Mutating a nanobody against a DUF4242 domain-containing protein

The target is a DUF4242 domain-containing protein from Natrialbaceae, possibly a single domain of it: MSEPELEDFLILRDLDEPLSGETFEAAAEGSVDAVQDLKDEGVGIRWVKSDVRTQQDGAVVGTVCHFQAEDEDTLYKHADRAGLPVTRIDRHGKTLANE

The starting binder is a nanobody, numbered sequentially along its chain: QVQLVESGGGPVEAGGSLRLSCAASGRTESIFWMAWFRQAPGKEREFLSVLNVVFKYISIADSVKGRFTMSRDPAKITVYLQMNGLKPEDTAVYYCAADTRPPGRNRDRPEEYDDWGQGTQVTVSS

The two are predicted to dock like this:
């Protein structure tokens, strides 16, 4: 049996107020657990990476997360379980890089 | 320990509104999750809504989305459940729950919460 084909998404998450890096990391542990929960239910989802957005002093203001998932609804389900905000979901296109 | 006290329940006519409050005290700085559940006679506790206190993210159960809204007092750990368009089937004891663990497991299950209030009765007449 083949696994369902996953699509690539970018998720913008804006926090209501800046958090220390330590507080953000502790609270964000829920994302890992939520991904595993969904996988255990047979839902196609994979967390590829997240880029953390910070102020000059290091306080976290949000993220840009790269996920692979069956659809957008899966990403909202993940966010609900992890307690994470979703500002916008876009499709992940190609990466442009200077190399 | 965290202590939770619900208030605001009572009798209401169908179509009416109520606002429930849950005030937290004790070690409130450790709270990650606050949630509302309800339990009708002879039924299991039903998830209604949950707040991630750190990220301020709120999730509402589909069964009450559009009628119930959860909110918080920014000055203290107090959460509210605004209930509009009440129906007789909303009659239940409404409970506030809290948990201090950050994991993002399925928060719609009562066993994921260590701290519970005594509950407040909501009775919706026809």
């Amino acid at each position: 049996m083949s696994e369902p084909e996953l699509e690539d998404f970018l998720i913008l998450r804006d926090l209501d107020e800046p958090l220390s890096g330590e507080t953000f990391e502790a609270a964000a542990e829920g994302s890992v657990d939520a991904v595993q929960d969904l996988k255990d239910e047979g839902v196609g989802i994979r967390w590829v990476k997240s880029d953390v957005r910070t102020q000059q002093d290091g306080a976290v203001v949000g993220t840009v997360c790269h996920f692979q998932a069956e659809d957008e609804d899966t990403l909202y389900k993940h966010a609900d379980r992890a307690g994470l905000p979703v500002t916008r979901i876009d499709r992940h296109g190609k990466t442009l890089a200077n190399e | 320990q965290v202590q939770l006290v619900e208030s605001g329940g009572g009798p209401v006519e169908a179509g009416g509104s109520l606002r429930l409050s849950c005030a937290a005290s004790g070690r409130t700085e450790s709270i990650f999750w606050m949630a509302w559940f309800r339990q009708a006679p002879g039924k299991e506790r039903e998830f209604l809504s949950v707040l991630n206190v750190v990220f301020k993210y709120i999730s509402i159960a589909d069964s009450v989305k559009g009628r119930f809204t959860m909110s918080r007092d920014p000055a203290k750990i107090t959460v509210y459940l605004q209930m509009n368009g009440l129906k007789p089937e909303d009659t239940a004891v409404y409970y506030c729950a809290a948990d201090t663990r950050p994991p993002g497991r399925n928060r719609d299950r009562p066993e994921e919460y260590d701290d519970w209030g005594q509950g407040t009765q909501v009775t919706v007449s026809s």

All structures and changes in binding described here are predicted, not measured.

The first candidate carries F32Y in CDR1 and R105Y in CDR3, and scoring suggests essentially unchanged binding to the target. Tyrosine at 32 keeps the phenylalanine's contact with target A27 and adds A26. Tyrosine at 105 rests against target D37, where the arginine only grazed D37 and R81. The extra contact brings no clear gain, so the starting design remains the parent sequence.

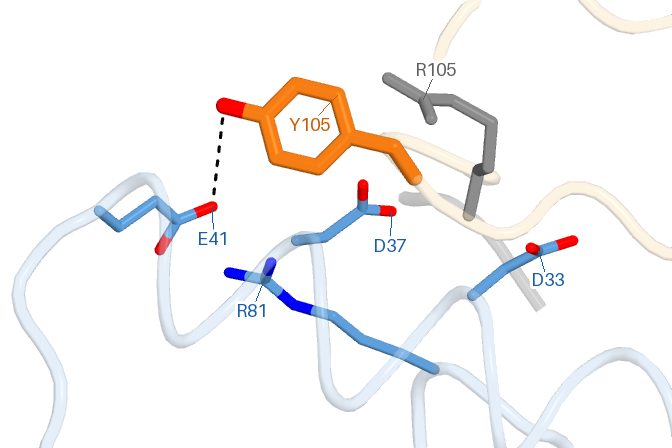
R105Y is shown near target D33, D37, E41 and R81, with the old side chain gray, the new one orange and target residues blue. Here and below, any dashes link polar atoms that lie close in one sampled model; the description keeps to bonds found in a majority of the models.

The binder with K56L and Y57L in CDR2, plus P103K and N106D in CDR3, is predicted to be a far weaker hit than the parent sequence. It cannot be placed reliably on the target, so only the old contacts offer clues. Leucines can form neither K56's salt bridge with target E17 nor Y57's hydrogen bond to target D80. N106D also puts a negative charge where the binder's backbone bonded to the acidic target D37. Any of these might contribute, and none is kept.

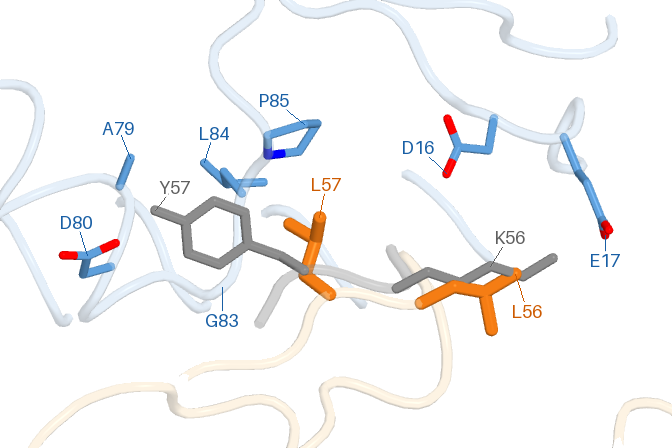
Y57L and K56L are shown with target D16, E17, D80 and G83 to P85.

The F32G, F55Y, G104K, N106S variant should bind much less tightly than the parent sequence, and it has no dependable modelled pose. In the parent, binder F55 sits in a hydrophobic pocket of target L15, L19, F24, A27, A28, L84 and P85, which may not welcome a hydroxyl. F32G removes the ring that touched target A27, and G104K adds a long side chain close to the target's surface. These possible causes cannot be separated here.

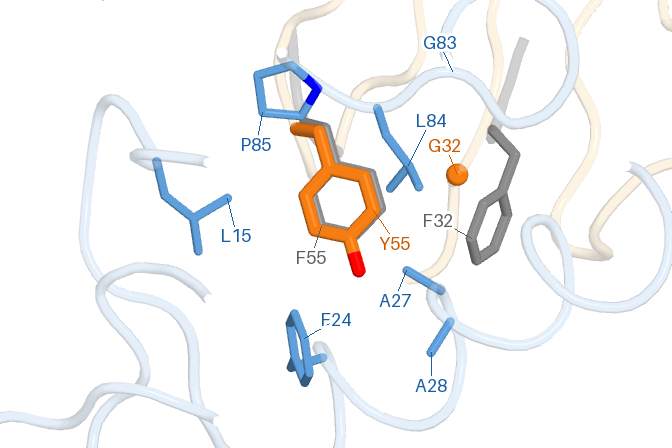
F55Y and F32G are shown with target L15, F24, A27, A28, L84 and P85.

For the binder carrying Y57L and R105F, predicted association is disfavored relative to the parent sequence. Binder Y57 lay across target D80, G83, L84 and P85, while R105 only skimmed the target. With the new pose uncertain, it is unclear which replacement is responsible, and both are dropped.

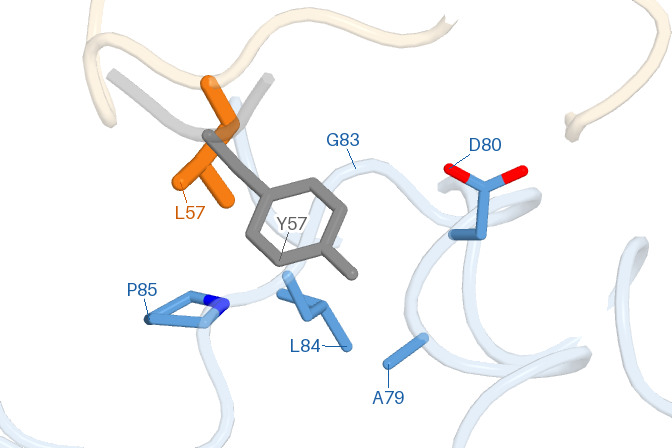
Y57L is shown beside target A79, D80 and G83 to P85.

Upon S30E, Y57M, D99G and R105G, the complex is predicted to form more readily. Methionine at 57 gives up the hydrogen bond to target D80 but still covers G83, L84 and P85, a patch suited to a flexible nonpolar side chain. Binder R107 now forms a salt bridge with target D80 and a hydrogen bond to its backbone, and binder F32 reaches target A26. G105 only brushes the target, and positions 30 and 99 make no lasting contact before or after. The credit belongs to the group, and all four mutations enter the parent sequence.

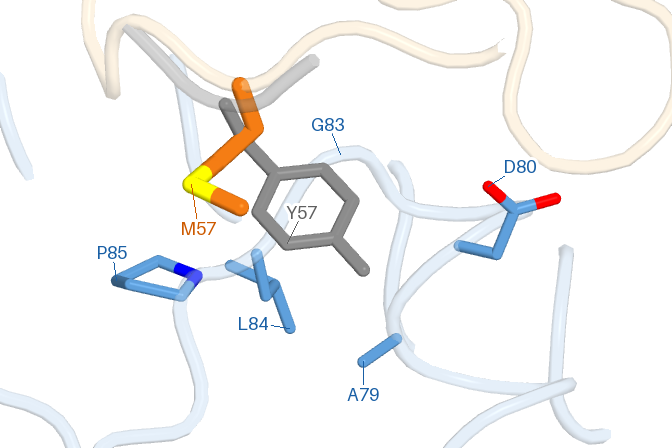
Y57M is shown beside target A79, D80 and G83 to P85.

Scoring S59D in CDR2 with N106L in CDR3 suggests much poorer binding, and the model finds no trustworthy placement. In the current parent sequence, S59 hydrogen-bonds to target D80, so an aspartate there would set two negative charges side by side. Repulsion is a reasonable guess, although the loss of binder N106, which lightly touched target D37, may also matter.

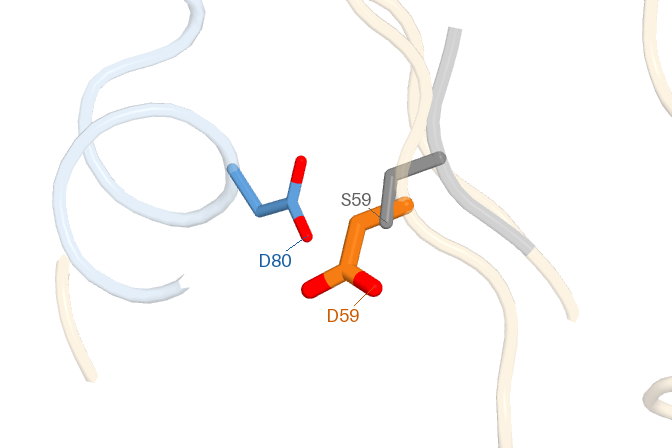
S59D is shown next to target D80.

The binder with F55M alone is a weaker predicted hit than the parent sequence. Methionine still touches target L15, F24 and A27 but loses L19, A28, L84 and P85. Being hydrophobic is apparently not enough: the broad, flat phenyl ring seems to fill this pocket in a way that a slender chain cannot.

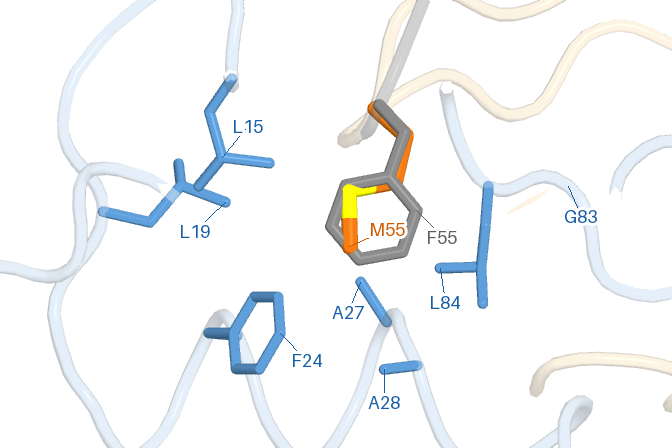
F55M is shown among target L15, L19, F24, A27, A28 and L84.

The F55Y variant should bind far less tightly than the parent sequence, and its position on the target is unresolved. The only addition is a hydroxyl, which probably crowds the pocket or is buried without a hydrogen-bonding partner. This mutation alone could therefore account for the earlier result with F32G, F55Y, G104K and N106S, though it does not clear the other three.

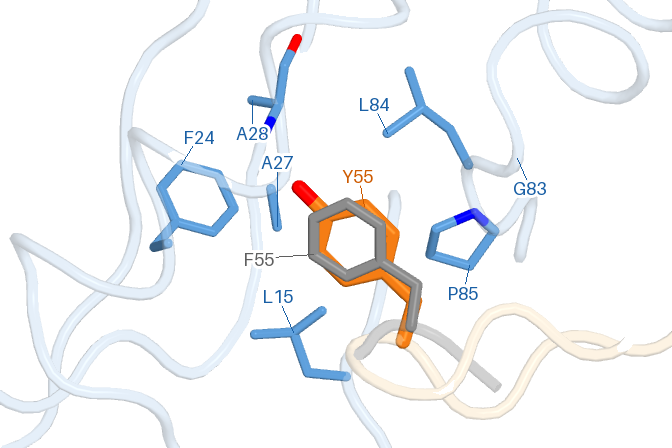
F55Y is shown among target L15, F24, A27, A28, L84 and P85.

For the binder carrying N52S and F55R, both in CDR2, association is predicted to be strongly disfavored, and no credible pose emerges. Burying arginine's charge in the nonpolar pocket would be costly, in keeping with the other replacements of F55. The shorter serine may also miss the hydrogen bond that binder N52 made to the backbone of target G83. The parent sequence keeps both residues.

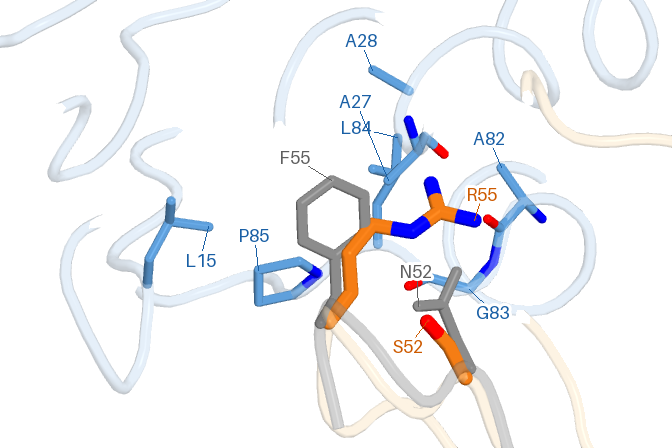
F55R and N52S are shown near target L15, A27, A28 and A82 to P85, with the variant laid onto the earlier design's pose.

Upon F32L and G105R, the complex is expected to form about as readily as with the parent sequence. Leucine at 32 only grazes target A26, where phenylalanine touched both A26 and A27, and arginine at 105 makes glancing contact with target D33 and D37. Binder N52 gains a hydrogen bond to the backbone of target A27, while binder K56 loses contact with target D16. The changes may offset one another, and the pair is not adopted.

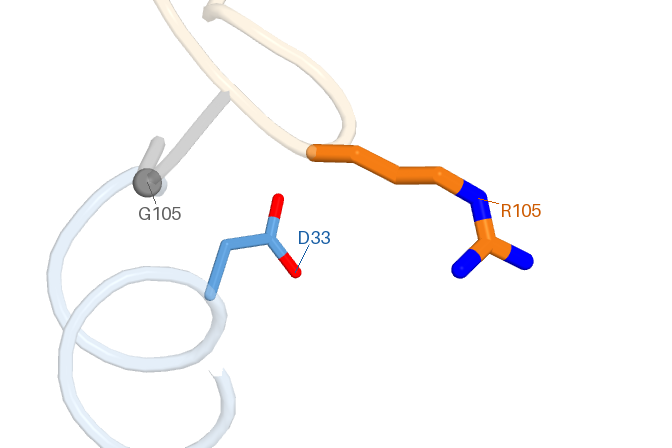
G105R is shown near target D33, with the old binder laid onto the new pose.

Scoring F32L, W33R, S59Y and R107E together suggests far poorer binding. No reliable complex is obtained, but the old contacts point to target D80. R107E turns its salt-bridge partner into a like charge, and S59Y replaces its small hydrogen-bonding partner with a bulky ring. W33R also puts a charge where the binder lay against target A82 and G83. Each is a plausible cost, and none is tested alone.

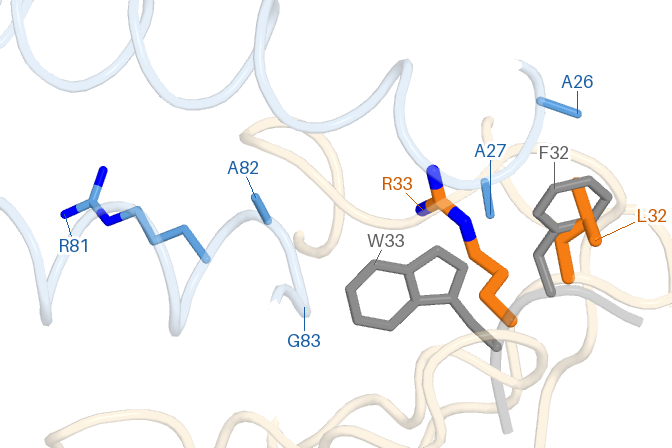
F32L and W33R are shown with target A26, A27 and R81 to G83.

The binder with F32L by itself is predicted to be a stronger hit and becomes the parent sequence. Leucine holds contact with target A26 and lets go of A27. Binder N52 again bonds to the backbone of target A27, and binder V54 picks up target T23. The smaller side chain may let CDR2 settle more closely against this helix. By comparison, G105R appears to have cancelled the benefit when the two were paired.

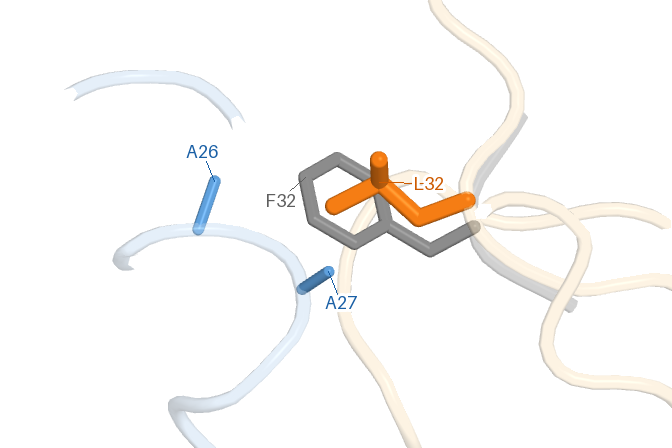
F32L is shown against target A26 and A27.

The N52Y, M57L, I58V, R101S variant should bind about as well as the parent sequence, which stays in place. Tyrosine at 52 trades backbone hydrogen bonds at target A27 and G83 for ones at D80 and R81. Leucine at 57 covers the same patch as methionine, so it can fit here despite the earlier Y57L results. Positions 58 and 101 have little or no contact. The new bonds may be balanced by losses elsewhere: binder L32 leaves target A26, and binder K56 loses a salt bridge with target D16.

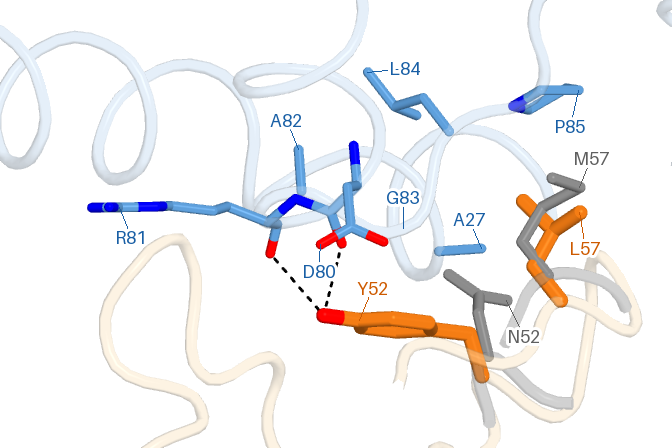
N52Y and M57L are shown with target A27 and D80 to P85.

For the binder carrying K56H and G105K, predicted association is favored over the parent sequence. Histidine at 56 replaces salt bridges to target D16 and E17 with a hydrogen bond to D16, so those ion pairs appear dispensable. Lysine at 105 lies along target D37 and R81, where glycine made a backbone hydrogen bond to D37, and binder W33 gains contact with target G83. The contacts do not reveal which mutation helps, and both are carried forward.

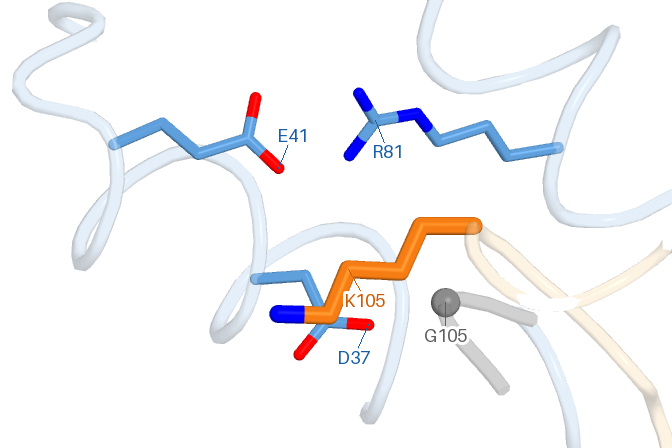
G105K is shown near target D37, E41 and R81.

Upon N52I and P102H, the complex is predicted to form much less readily. Isoleucine at 52 still touches target G83, but its side chain cannot hydrogen-bond to the target's backbone as asparagine and tyrosine did. Histidine at 102, in CDR3, contacts target G30 and A82, where proline met E29 and G30. Binder F55 gains target G83, but V54 loses target T23 and A27, and W33 loses target A82. Lost hydrogen bonds and a reshaped loop could both be at fault.

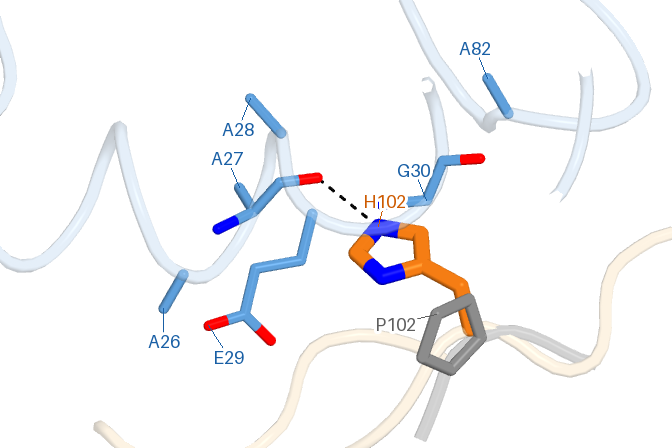
P102H is shown near target A26 to G30 and A82.

Scoring W33M with K105G suggests better binding, and both join the parent sequence. Methionine at 33 gives up tryptophan's contacts with target A82 and G83, and glycine at 105 only skims the target. Their neighbors make up the ground: binder N52 bonds to the backbone of target A82, P103 rests on that same residue, and P102 shifts from target G30 to A27. Removing bulk may let the loops sit closer, though neither mutation can be credited alone.

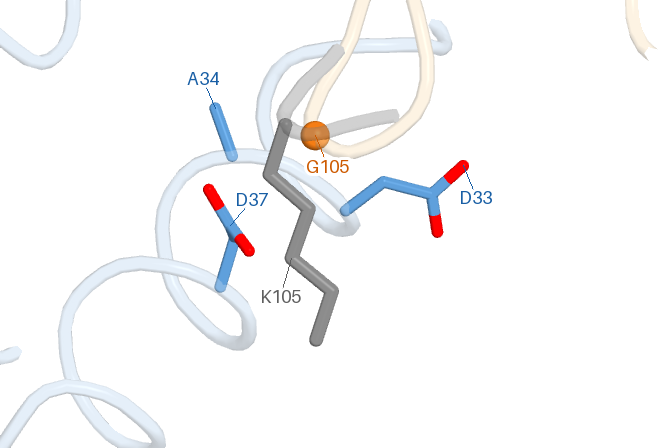
K105G is shown near target D33, A34 and D37, with the old binder laid onto the new pose.

The binder with L32F and G105R is a weaker predicted hit than the parent sequence. Phenylalanine at 32 regains target A27, and arginine at 105 lies along target D33, Q36 and D37 and forms a salt bridge with D40. Yet binder V54 loses target T23, a contact that arrived with F32L. Undoing that mutation probably explains at least part of the drop, and the new salt bridge does not make up for it.

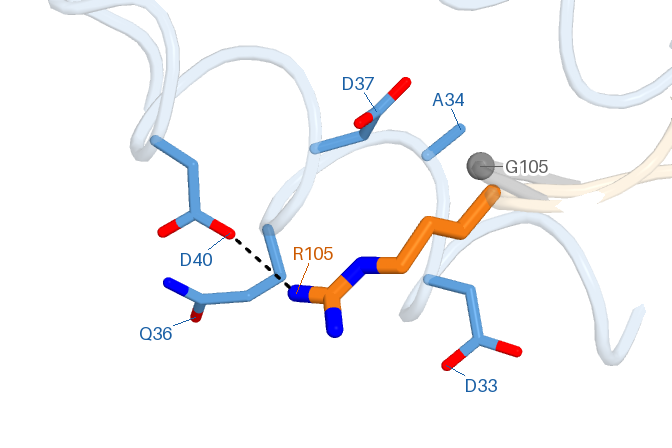
G105R is shown with target D33, A34, Q36, D37 and D40.

The best design is thus the parent sequence established by W33M and K105G. It differs from the start by S30E, F32L, W33M, K56H, Y57M, D99G and R105G, has a confidently modelled interface, and is predicted to bind far better.

Its sequence is: QVQLVESGGGPVEAGGSLRLSCAASGRTEEILMMAWFRQAPGKEREFLSVLNVVFHMISIADSVKGRFTMSRDPAKITVYLQMNGLKPEDTAVYYCAAGTRPPGGNRDRPEEYDDWGQGTQVTVSS

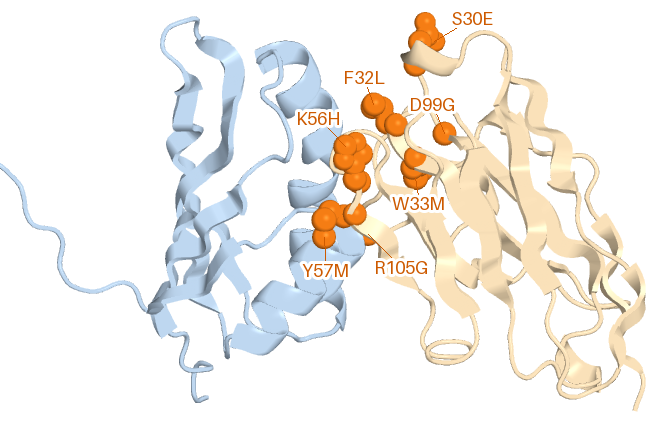
The whole final complex is shown with the target pale blue, the binder pale orange and the side chains that differ from the start as orange spheres.

Against this target, the predictions most clearly favor phenylalanine at binder position 55, filling the pocket of target L15, L19, F24, A27, A28, L84 and P85. Nonpolar side chains flank it, with V54 against target L19, T23 and A27, and M57 over target G83 to P85. At binder position 32, leucine is preferred to phenylalanine.

Around this core, the favored design has hydrogen-bonding side chains: N52 reaching the backbone of target A27, A82 and G83, H56 meeting target D16, and S59 and R107 holding target D80. CDR3 lies close, with P102 and P103 against target A27, E29 and A82, and G104 bonded backbone to backbone with target R81. Most of these preferences rest on contacts and grouped mutations, so they are less certain.

The predictions argue against methionine, tyrosine or arginine at binder position 55 and, more tentatively, against acidic residues facing target D80 or a purely nonpolar residue at binder position 52. Large side chains at binder positions 33 and 105 appear unnecessary, even when they add contacts of their own.